User: The target is an FG-GAP repeat domain-containing protein from Rhodobacterales, possibly just one domain: MILRSTITAMAVLLGGLPVFGQDQSPQAQRFCQSGQVDCFSGTTARYSGPTDRYPHGVLGDNLEWSRLTVTASDPASSYEIQLRSEVFEDVAPRLADLDGDDVPEVVVVQSHPRKGAQLAIYGPAGKRTATPYIGTRYRWLAPVGIADFNGDGAIDLAYVDRPHLFKGLQIWSYRDGNLHEVATVPDLTNHSIGEETIEGGLRYCDGRPEIVLADGGRAWVVVVYHQSGAFVRQTLGPYSPDAVKAALSRC
The starting design is a 64-residue minibinder: MIRRIELTIRYNGKEKYIEFRYDDDKVLYLMVEKDDNIIRYKSNNFEKVLKVILEVLELFLKER

Here is the predicted structure of the unmutated complex.
Amino acid sequence: MILRSTITAMAVLLGGLPVFGQDQSPQAQRFCQSGQVDCFSGTTARYSGPTDRYPHGVLGDNLEWSRLTVTASDPASSYEIQLRSEVFEDVAPRLADLDGDDVPEVVVVQSHPRKGAQLAIYGPAGKRTATPYIGTRYRWLAPVGIADFNGDGAIDLAYVDRPHLFKGLQIWSYRDGNLHEVATVPDLTNHSIGEETIEGGLRYCDGRPEIVLADGGRAWVVVVYHQSGAFVRQTLGPYSPDAVKAALSRC
Amino acid sequence: MIRRIELTIRYNGKEKYIEFRYDDDKVLYLMVEKDDNIIRYKSNNFEKVLKVILEVLELFLKER
Repeated sequence: MILRSTITAMAVLLGGLPVFGQDQSPQAQRFCQSGQVDCFSGTTARYSGPTDRYPHGVLGDNLEWSRLTVTASDPASSYEIQLRSEVFEDVAPRLADLDGDDVPEVVVVQSHPRKGAQLAIYGPAGKRTATPYIGTRYRWLAPVGIADFNGDGAIDLAYVDRPHLFKGLQIWSYRDGNLHEVATVPDLTNHSIGEETIEGGLRYCDGRPEIVLADGGRAWVVVVYHQSGAFVRQTLGPYSPDAVKAALSRC
Repeated sequence: MIRRIELTIRYNGKEKYIEFRYDDDKVLYLMVEKDDNIIRYKSNNFEKVLKVILEVLELFLKER
């Protein structure tokens, strides 16, 4: 009877420890063809090497990542990218097959100490291509998703450029190892300074990828999609975080 | 089996260093150093290592 109470006290004291010493990001987000949820099962990716050399605080703390590790299981291989002065400034790596070879590339937000962020694409040979840097320290971009948004057969990448400032949804197309600017849709956002996650994302409606986020003032939930040769926006209703989440799971 | 191959490639005033190693467990290691990046790749599949080396060379030759 006496031994039981000692064990109970020890369990209570240990319950608050799991958040200390995080050395790795969450597992990569996966952007599957046509909204499938189970792709690249043999490939994993994580950031590591936490560093305070770029103390921006945009994602809630003063740490960003210096290292990317990508591991494949069949056949077994791995690669590591170590940045010396730049950082990976995102919640997690993003996996997508950009060139159609069934082997995913890694899409990252990479921030330069003087030039701010770019969206960059990595493979085992290093950085393959990237958007221009925004051009100023601490200017950031918040990824939205990766899909063939305009139906032209090329995979596209979407992010909000400076979601706290410029608030422009940028859409780029990946073609022949390069990025080509497709569109800018103004007055949209998916993040406020200090939020640990990026809001919104993709939904698929009758096979068409659609971008769900907020207007620049976070008054309305907005969907963006390609129709009749152009990107269009549609207001879905009043903004709340739960309304954005509901819109992602329903057409 | 080759233990280590080092390649230095010079083109248009630019230089690229590539190190390729093979260990006793037949695991192949590639290290590439460029600008702000250090890339380390490993695989037990020689054809995959060669494809990565070729891509490194292609990226180097396409630099402005």
Where do they meet?

Model: The binder's fourth strand pairs with target S78, E80 and Q82. The loop before that strand meets target R84 to E86, and the binder's helix lies against target P124, A125 and R128. All structures and outcomes here are computed predictions, and real binding may differ.

User: The first trial is D36V/K42S/V52Y. Binder D36 hydrogen-bonds to target R84 through E86, K42 pairs with target S78, and V52 rests against target P124 and A125. Would this mature affinity?

Model: No, predicted affinity erodes sharply, and no reliable complex emerges. Valine cannot make side-chain hydrogen bonds and tyrosine may crowd the helix interface, but neither is tested alone. The starting design remains the parent sequence, the best so far.

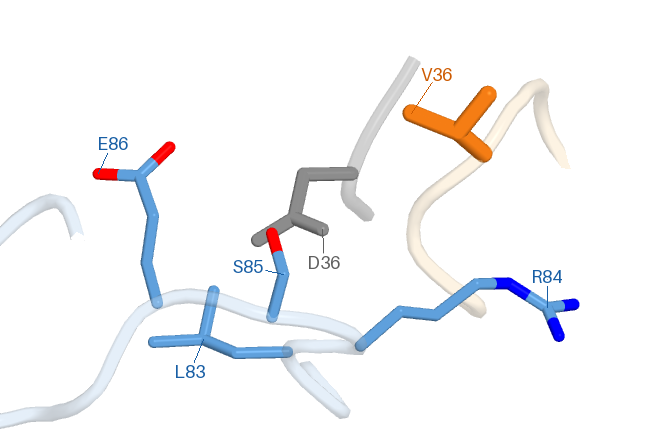
D36V beside target L83 to E86, with the old side chain gray, the new one orange and target residues blue. Dashes in these pictures mark polar contacts in a single prediction; the discussion ignores those that don't recur across predictions.

User: Is E33K/D36I/V52E likely to gain or lose affinity? Binder E33 forms a salt bridge with target R84, and the other two have the contacts just described.

Model: It is predicted to lose heavily, with no dependable placement. Lysine may repel target R84, while glutamate brings charge to a nonpolar contact.

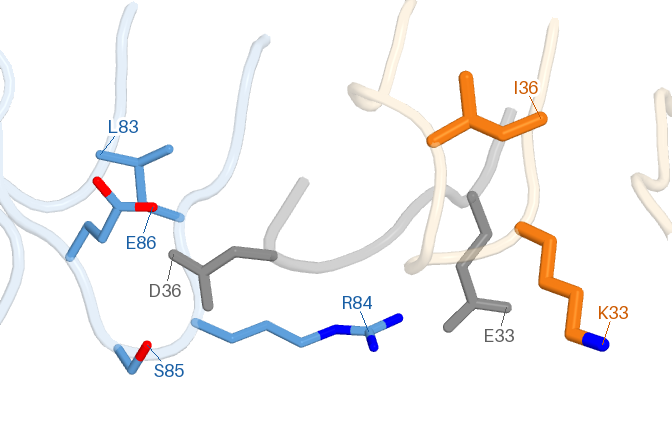
D36I and E33K laid onto the parent pose near target L83 to E86.

User: Evaluate E33K/R40P/L59R. Besides E33's salt bridge, binder R40 makes backbone and ionic bonds with target E80, and L59 touches target A125 and R128.

Model: Predicted affinity decreases greatly, and the docking becomes uncertain. Proline lacks the backbone NH used in strand pairing, and both new positive charges would face target arginines.

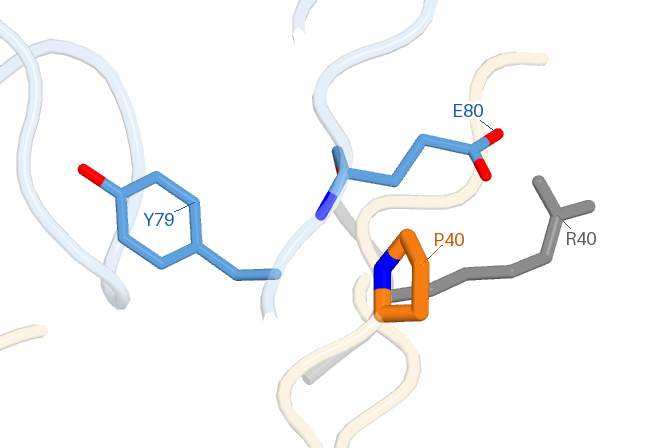
R40P laid onto the parent pose beside target Y79 and E80.

User: Would D36E/I39V/K42A make the complex more or less stable? Binder D36 holds the target's R84 loop, I39 touches target I81 and G126, and K42 pairs with target S78.

Model: About equally stable in the model, so the parent sequence stays. V39 and A42 keep those contacts, the latter needing only backbone. The binder shifts, E36 contacts just target R84, and E33 loses its salt bridge.

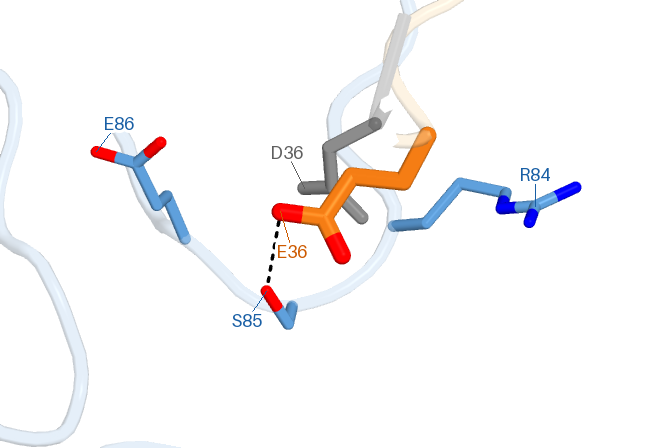
D36E near target R84 to E86, with the old binder laid onto the new pose.

User: Does I39Y/Y41Q/N45L tighten or loosen the modelled complex? Binder I39 touches target I81 and G126, Y41 lies against target S77, Y79 and P124, and N45 meets target P75.

Model: It loosens it severely, leaving no credible arrangement. Tyrosine may be too large at 39, and glutamine too polar at 41.

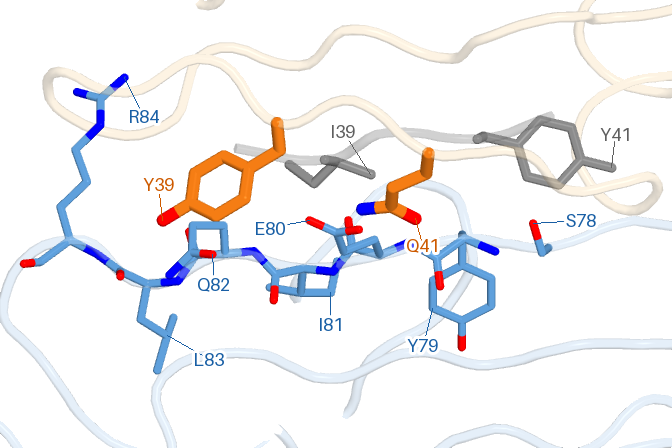
I39Y and Y41Q laid onto the parent pose along target S78 to R84.

User: Would F20L/V56A mature affinity? Binder F20 has no lasting target contact, while V56 touches target A125.

Model: No, predicted affinity stays flat, and neither is kept. A56 only grazes target A125, and binder S43 loses a hydrogen bond to target A76. New contacts from binder I38 and R40 to target Q82 may compensate.

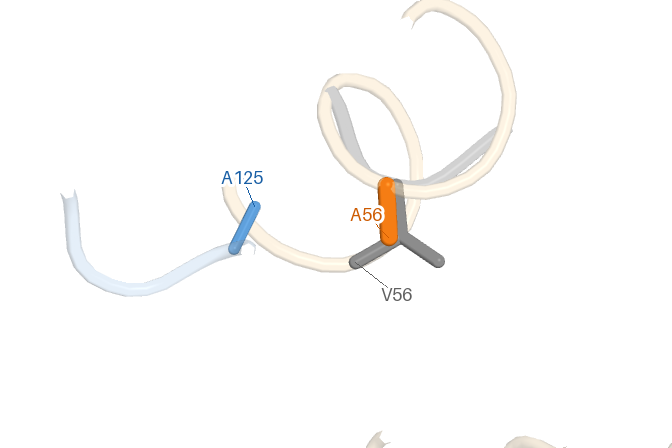
V56A beside target A125.

User: Assess D36E/N37E/R40K. Binder D36 holds the target's R84 loop, N37 hydrogen-bonds to target Y122, and R40 has its backbone bond and salt bridge to target E80.

Model: It is predicted to gain affinity and becomes the parent sequence. E36 lies along target R84 to E86, bonding to all three backbones. E37 keeps target Y122, touches I81 and reaches the K127 backbone. K40 retains strand pairing without the salt bridge, and binder K34 adds bonds to target R84 and A125. Glutamate's extra reach plausibly helps, though D36E brought no gain in its earlier combination.

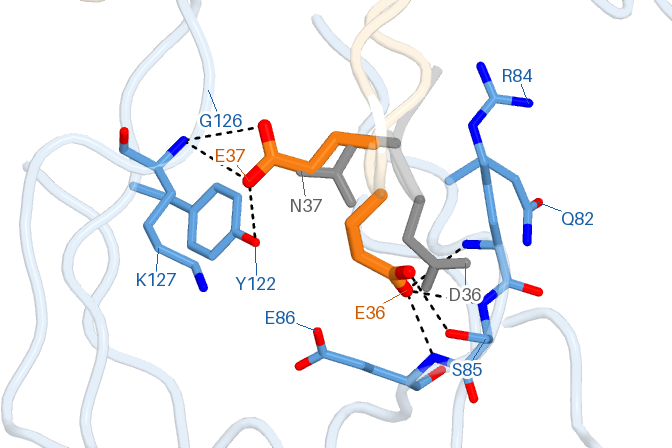
D36E and N37E near target R84 to E86, Y122 and K127, with the old binder laid onto the new pose.

User: Evaluate I38S/L59F. Binder I38 pairs with target Q82 and leans on R84, while L59 touches target A125 and R128.

Model: There is no discernible effect on predicted affinity, so neither carries forward. S38 keeps the backbone bond but loses target R84, and F59 makes no consistent contact. The lost packing seems dispensable here.

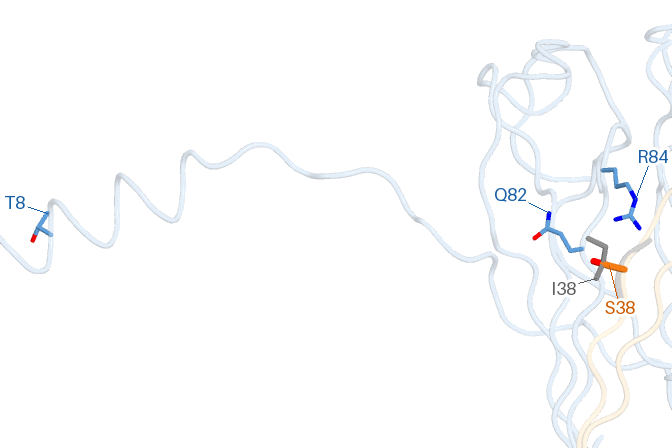
I38S near target Q82 and R84.

User: Would K14V/I39R/K42E make the complex more or less stable? Binder K14 has no regular target contact, I39 sits against target I81, A125 and G126, and K42 pairs with target S78.

Model: Far less stable in the prediction, which finds no convincing fit. Arginine probably forces a long, charged side chain into a snug nonpolar spot, though the other substitutions may contribute.

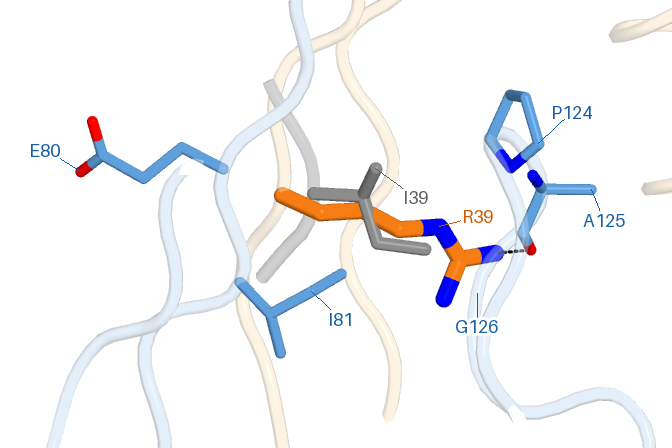
I39R near target I81, A125 and G126.

User: Does E33Y/D35E/N45Y tighten or loosen the modelled complex? Binder E33 bridges to target R84, D35 bonds to that arginine through its backbone, and N45 touches target P75.

Model: It loosens it greatly. E35 keeps its bond, but Y33 merely brushes target R84 and Y45 loses contact. The binder shifts, giving up packing against target S77, so the tyrosines are plausible causes.

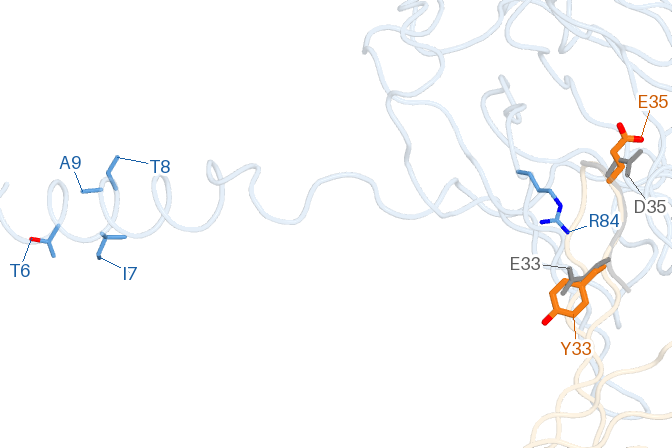
E33Y and D35E near target R84 and T6 to A9.

User: Would D25G/M31H/Y41L mature affinity? Binder D25 and M31 make no stable target contact, while Y41 touches target S77, Y79 and P124.

Model: Yes, predicted affinity matures, and this becomes the parent sequence. L41 touches only target Y79, G25 and H31 stay out of contact, and binder K48 trades packing on target P75 for a hydrogen bond to S77. Leucine may fit more comfortably, but with other packing also lost, contacts don't clearly explain the gain.

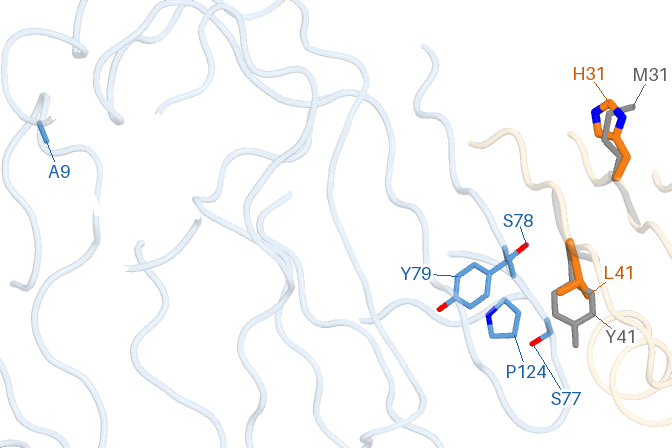
Y41L and M31H with target A9, S77 to Y79 and P124.

User: Assess I38L/I39V/V52K. Binder I38 meets target Q82 and R84, I39 touches target I81 and A125, and V52 rests against target P124 and A125.

Model: A large loss of affinity is predicted, with no trustworthy complex. I39V and a different substitution at 38 were tolerated earlier, so suspicion falls on lysine entering the nonpolar contact at 52.

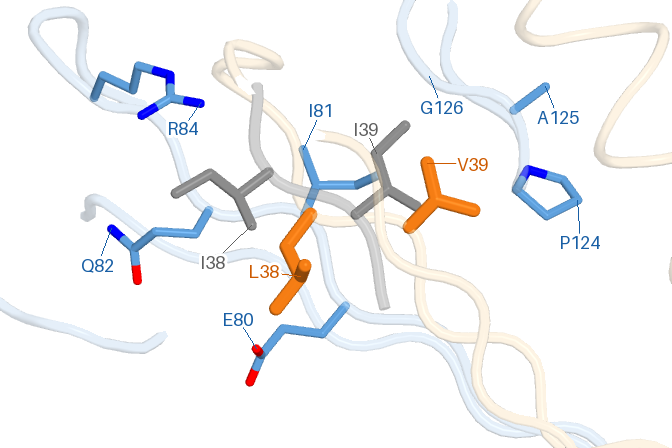
I38L and I39V laid onto the parent pose near target I81, Q82, R84 and A125.

User: Evaluate K16L/D35E. Binder K16 has no persistent target contact, and D35 bonds through its backbone to target R84.

Model: Predicted affinity increases, making this the parent sequence. E35 keeps the same bond and L16 stays out of contact. Binder L59 gains packing against target R128, while N44 and N45 release target A76 and P75. These contacts offer no clear explanation.

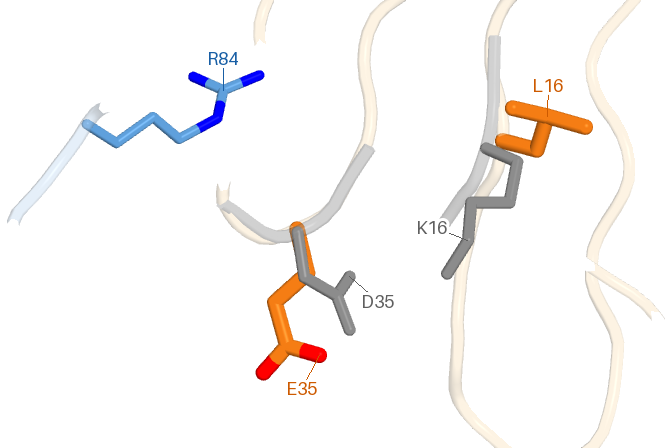
D35E and K16L with target R84.

User: Would E33Y/E36Q/L41T make the complex more or less stable? Binder E33 bridges to target R84, E36 bonds along target R84 to E86, and L41 touches target Y79.

Model: Less stable, the model predicts, so the parent sequence stands. Q36 keeps the hydrogen bonds, but Y33 forfeits the salt bridge, T41 only skims target Y79 and its neighbours, and binder K34 releases target A125. The weaker contacts at 33 and 41 may be responsible.

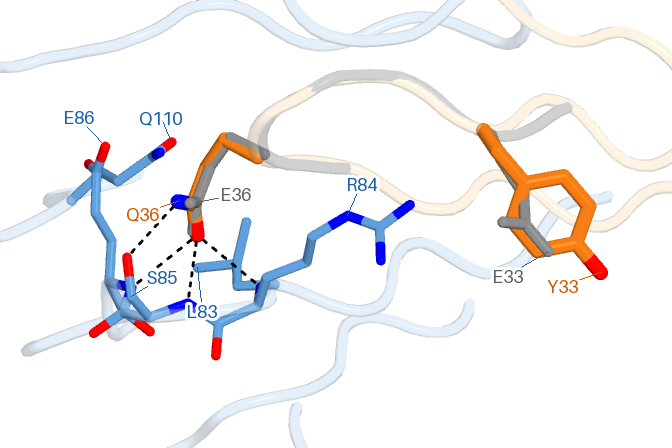
E36Q and E33Y near target L83 to E86 and Q110.

User: Does E36Q/E37W/V52I tighten or loosen the modelled complex? Binder E36 holds the target's R84 loop, E37 bonds to target Y122 and K127, and V52 touches target P124 and A125.

Model: It loosens it markedly. Q36 keeps only its backbone bond to target R84, and W37 touches only target G126. I52 adds target A76, but binder K42 unpairs from target S78. Since Q36 kept its bonds in the previous trial, bulky tryptophan may be disrupting the fit.

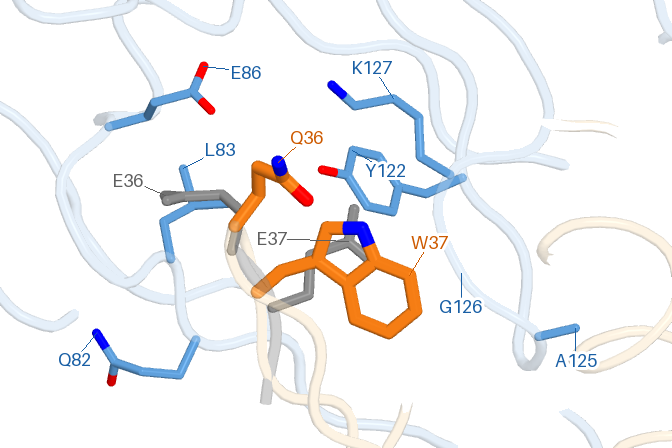
E37W and E36Q near target Q82, E86, Y122, G126 and K127.

User: Which design is best overall?

Model: The one carrying K16L/D25G/M31H/D35E/D36E/N37E/R40K/Y41L, confidently modelled and predicted to bind far better than the start: MIRRIELTIRYNGKELYIEFRYDDGKVLYLHVEKEEEIIKLKSNNFEKVLKVILEVLELFLKER

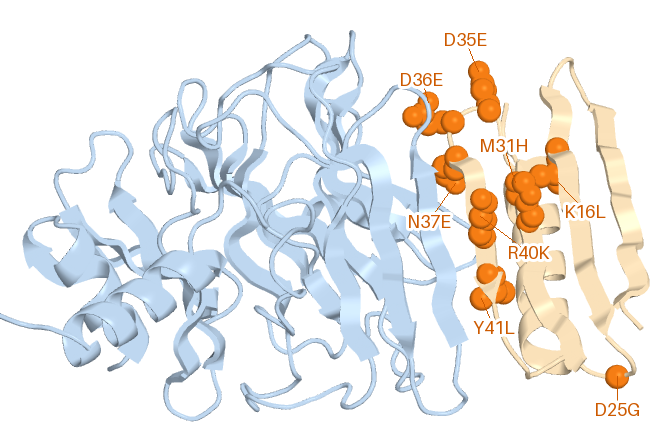
The whole final complex, with the target pale blue, the binder pale orange and substituted side chains as orange spheres.

User: What does this target want from a binder?

Model: The predictions favor an unbroken strand pairing binder 38, 40 and 42 with target Q82, E80 and S78. Side chains there seem fairly forgiving, but proline is best avoided.

They favor glutamate at binder 33 to pair with target R84, at 36 to hydrogen-bond along target R84 to E86, and at 37 to reach target Y122 and K127. Modest aliphatic side chains suit the nonpolar contacts: isoleucine or valine at 39 against target I81, leucine at 41 against target Y79, and valine at 52 against target P124 and A125.

Predicted losses accompany lysine or tyrosine at binder 33, branched hydrophobics at 36, tryptophan at 37, large residues at 39, small or medium polar ones at 41, and every replacement tried at 52. Because substitutions always came in groups, each single-position preference remains an inference.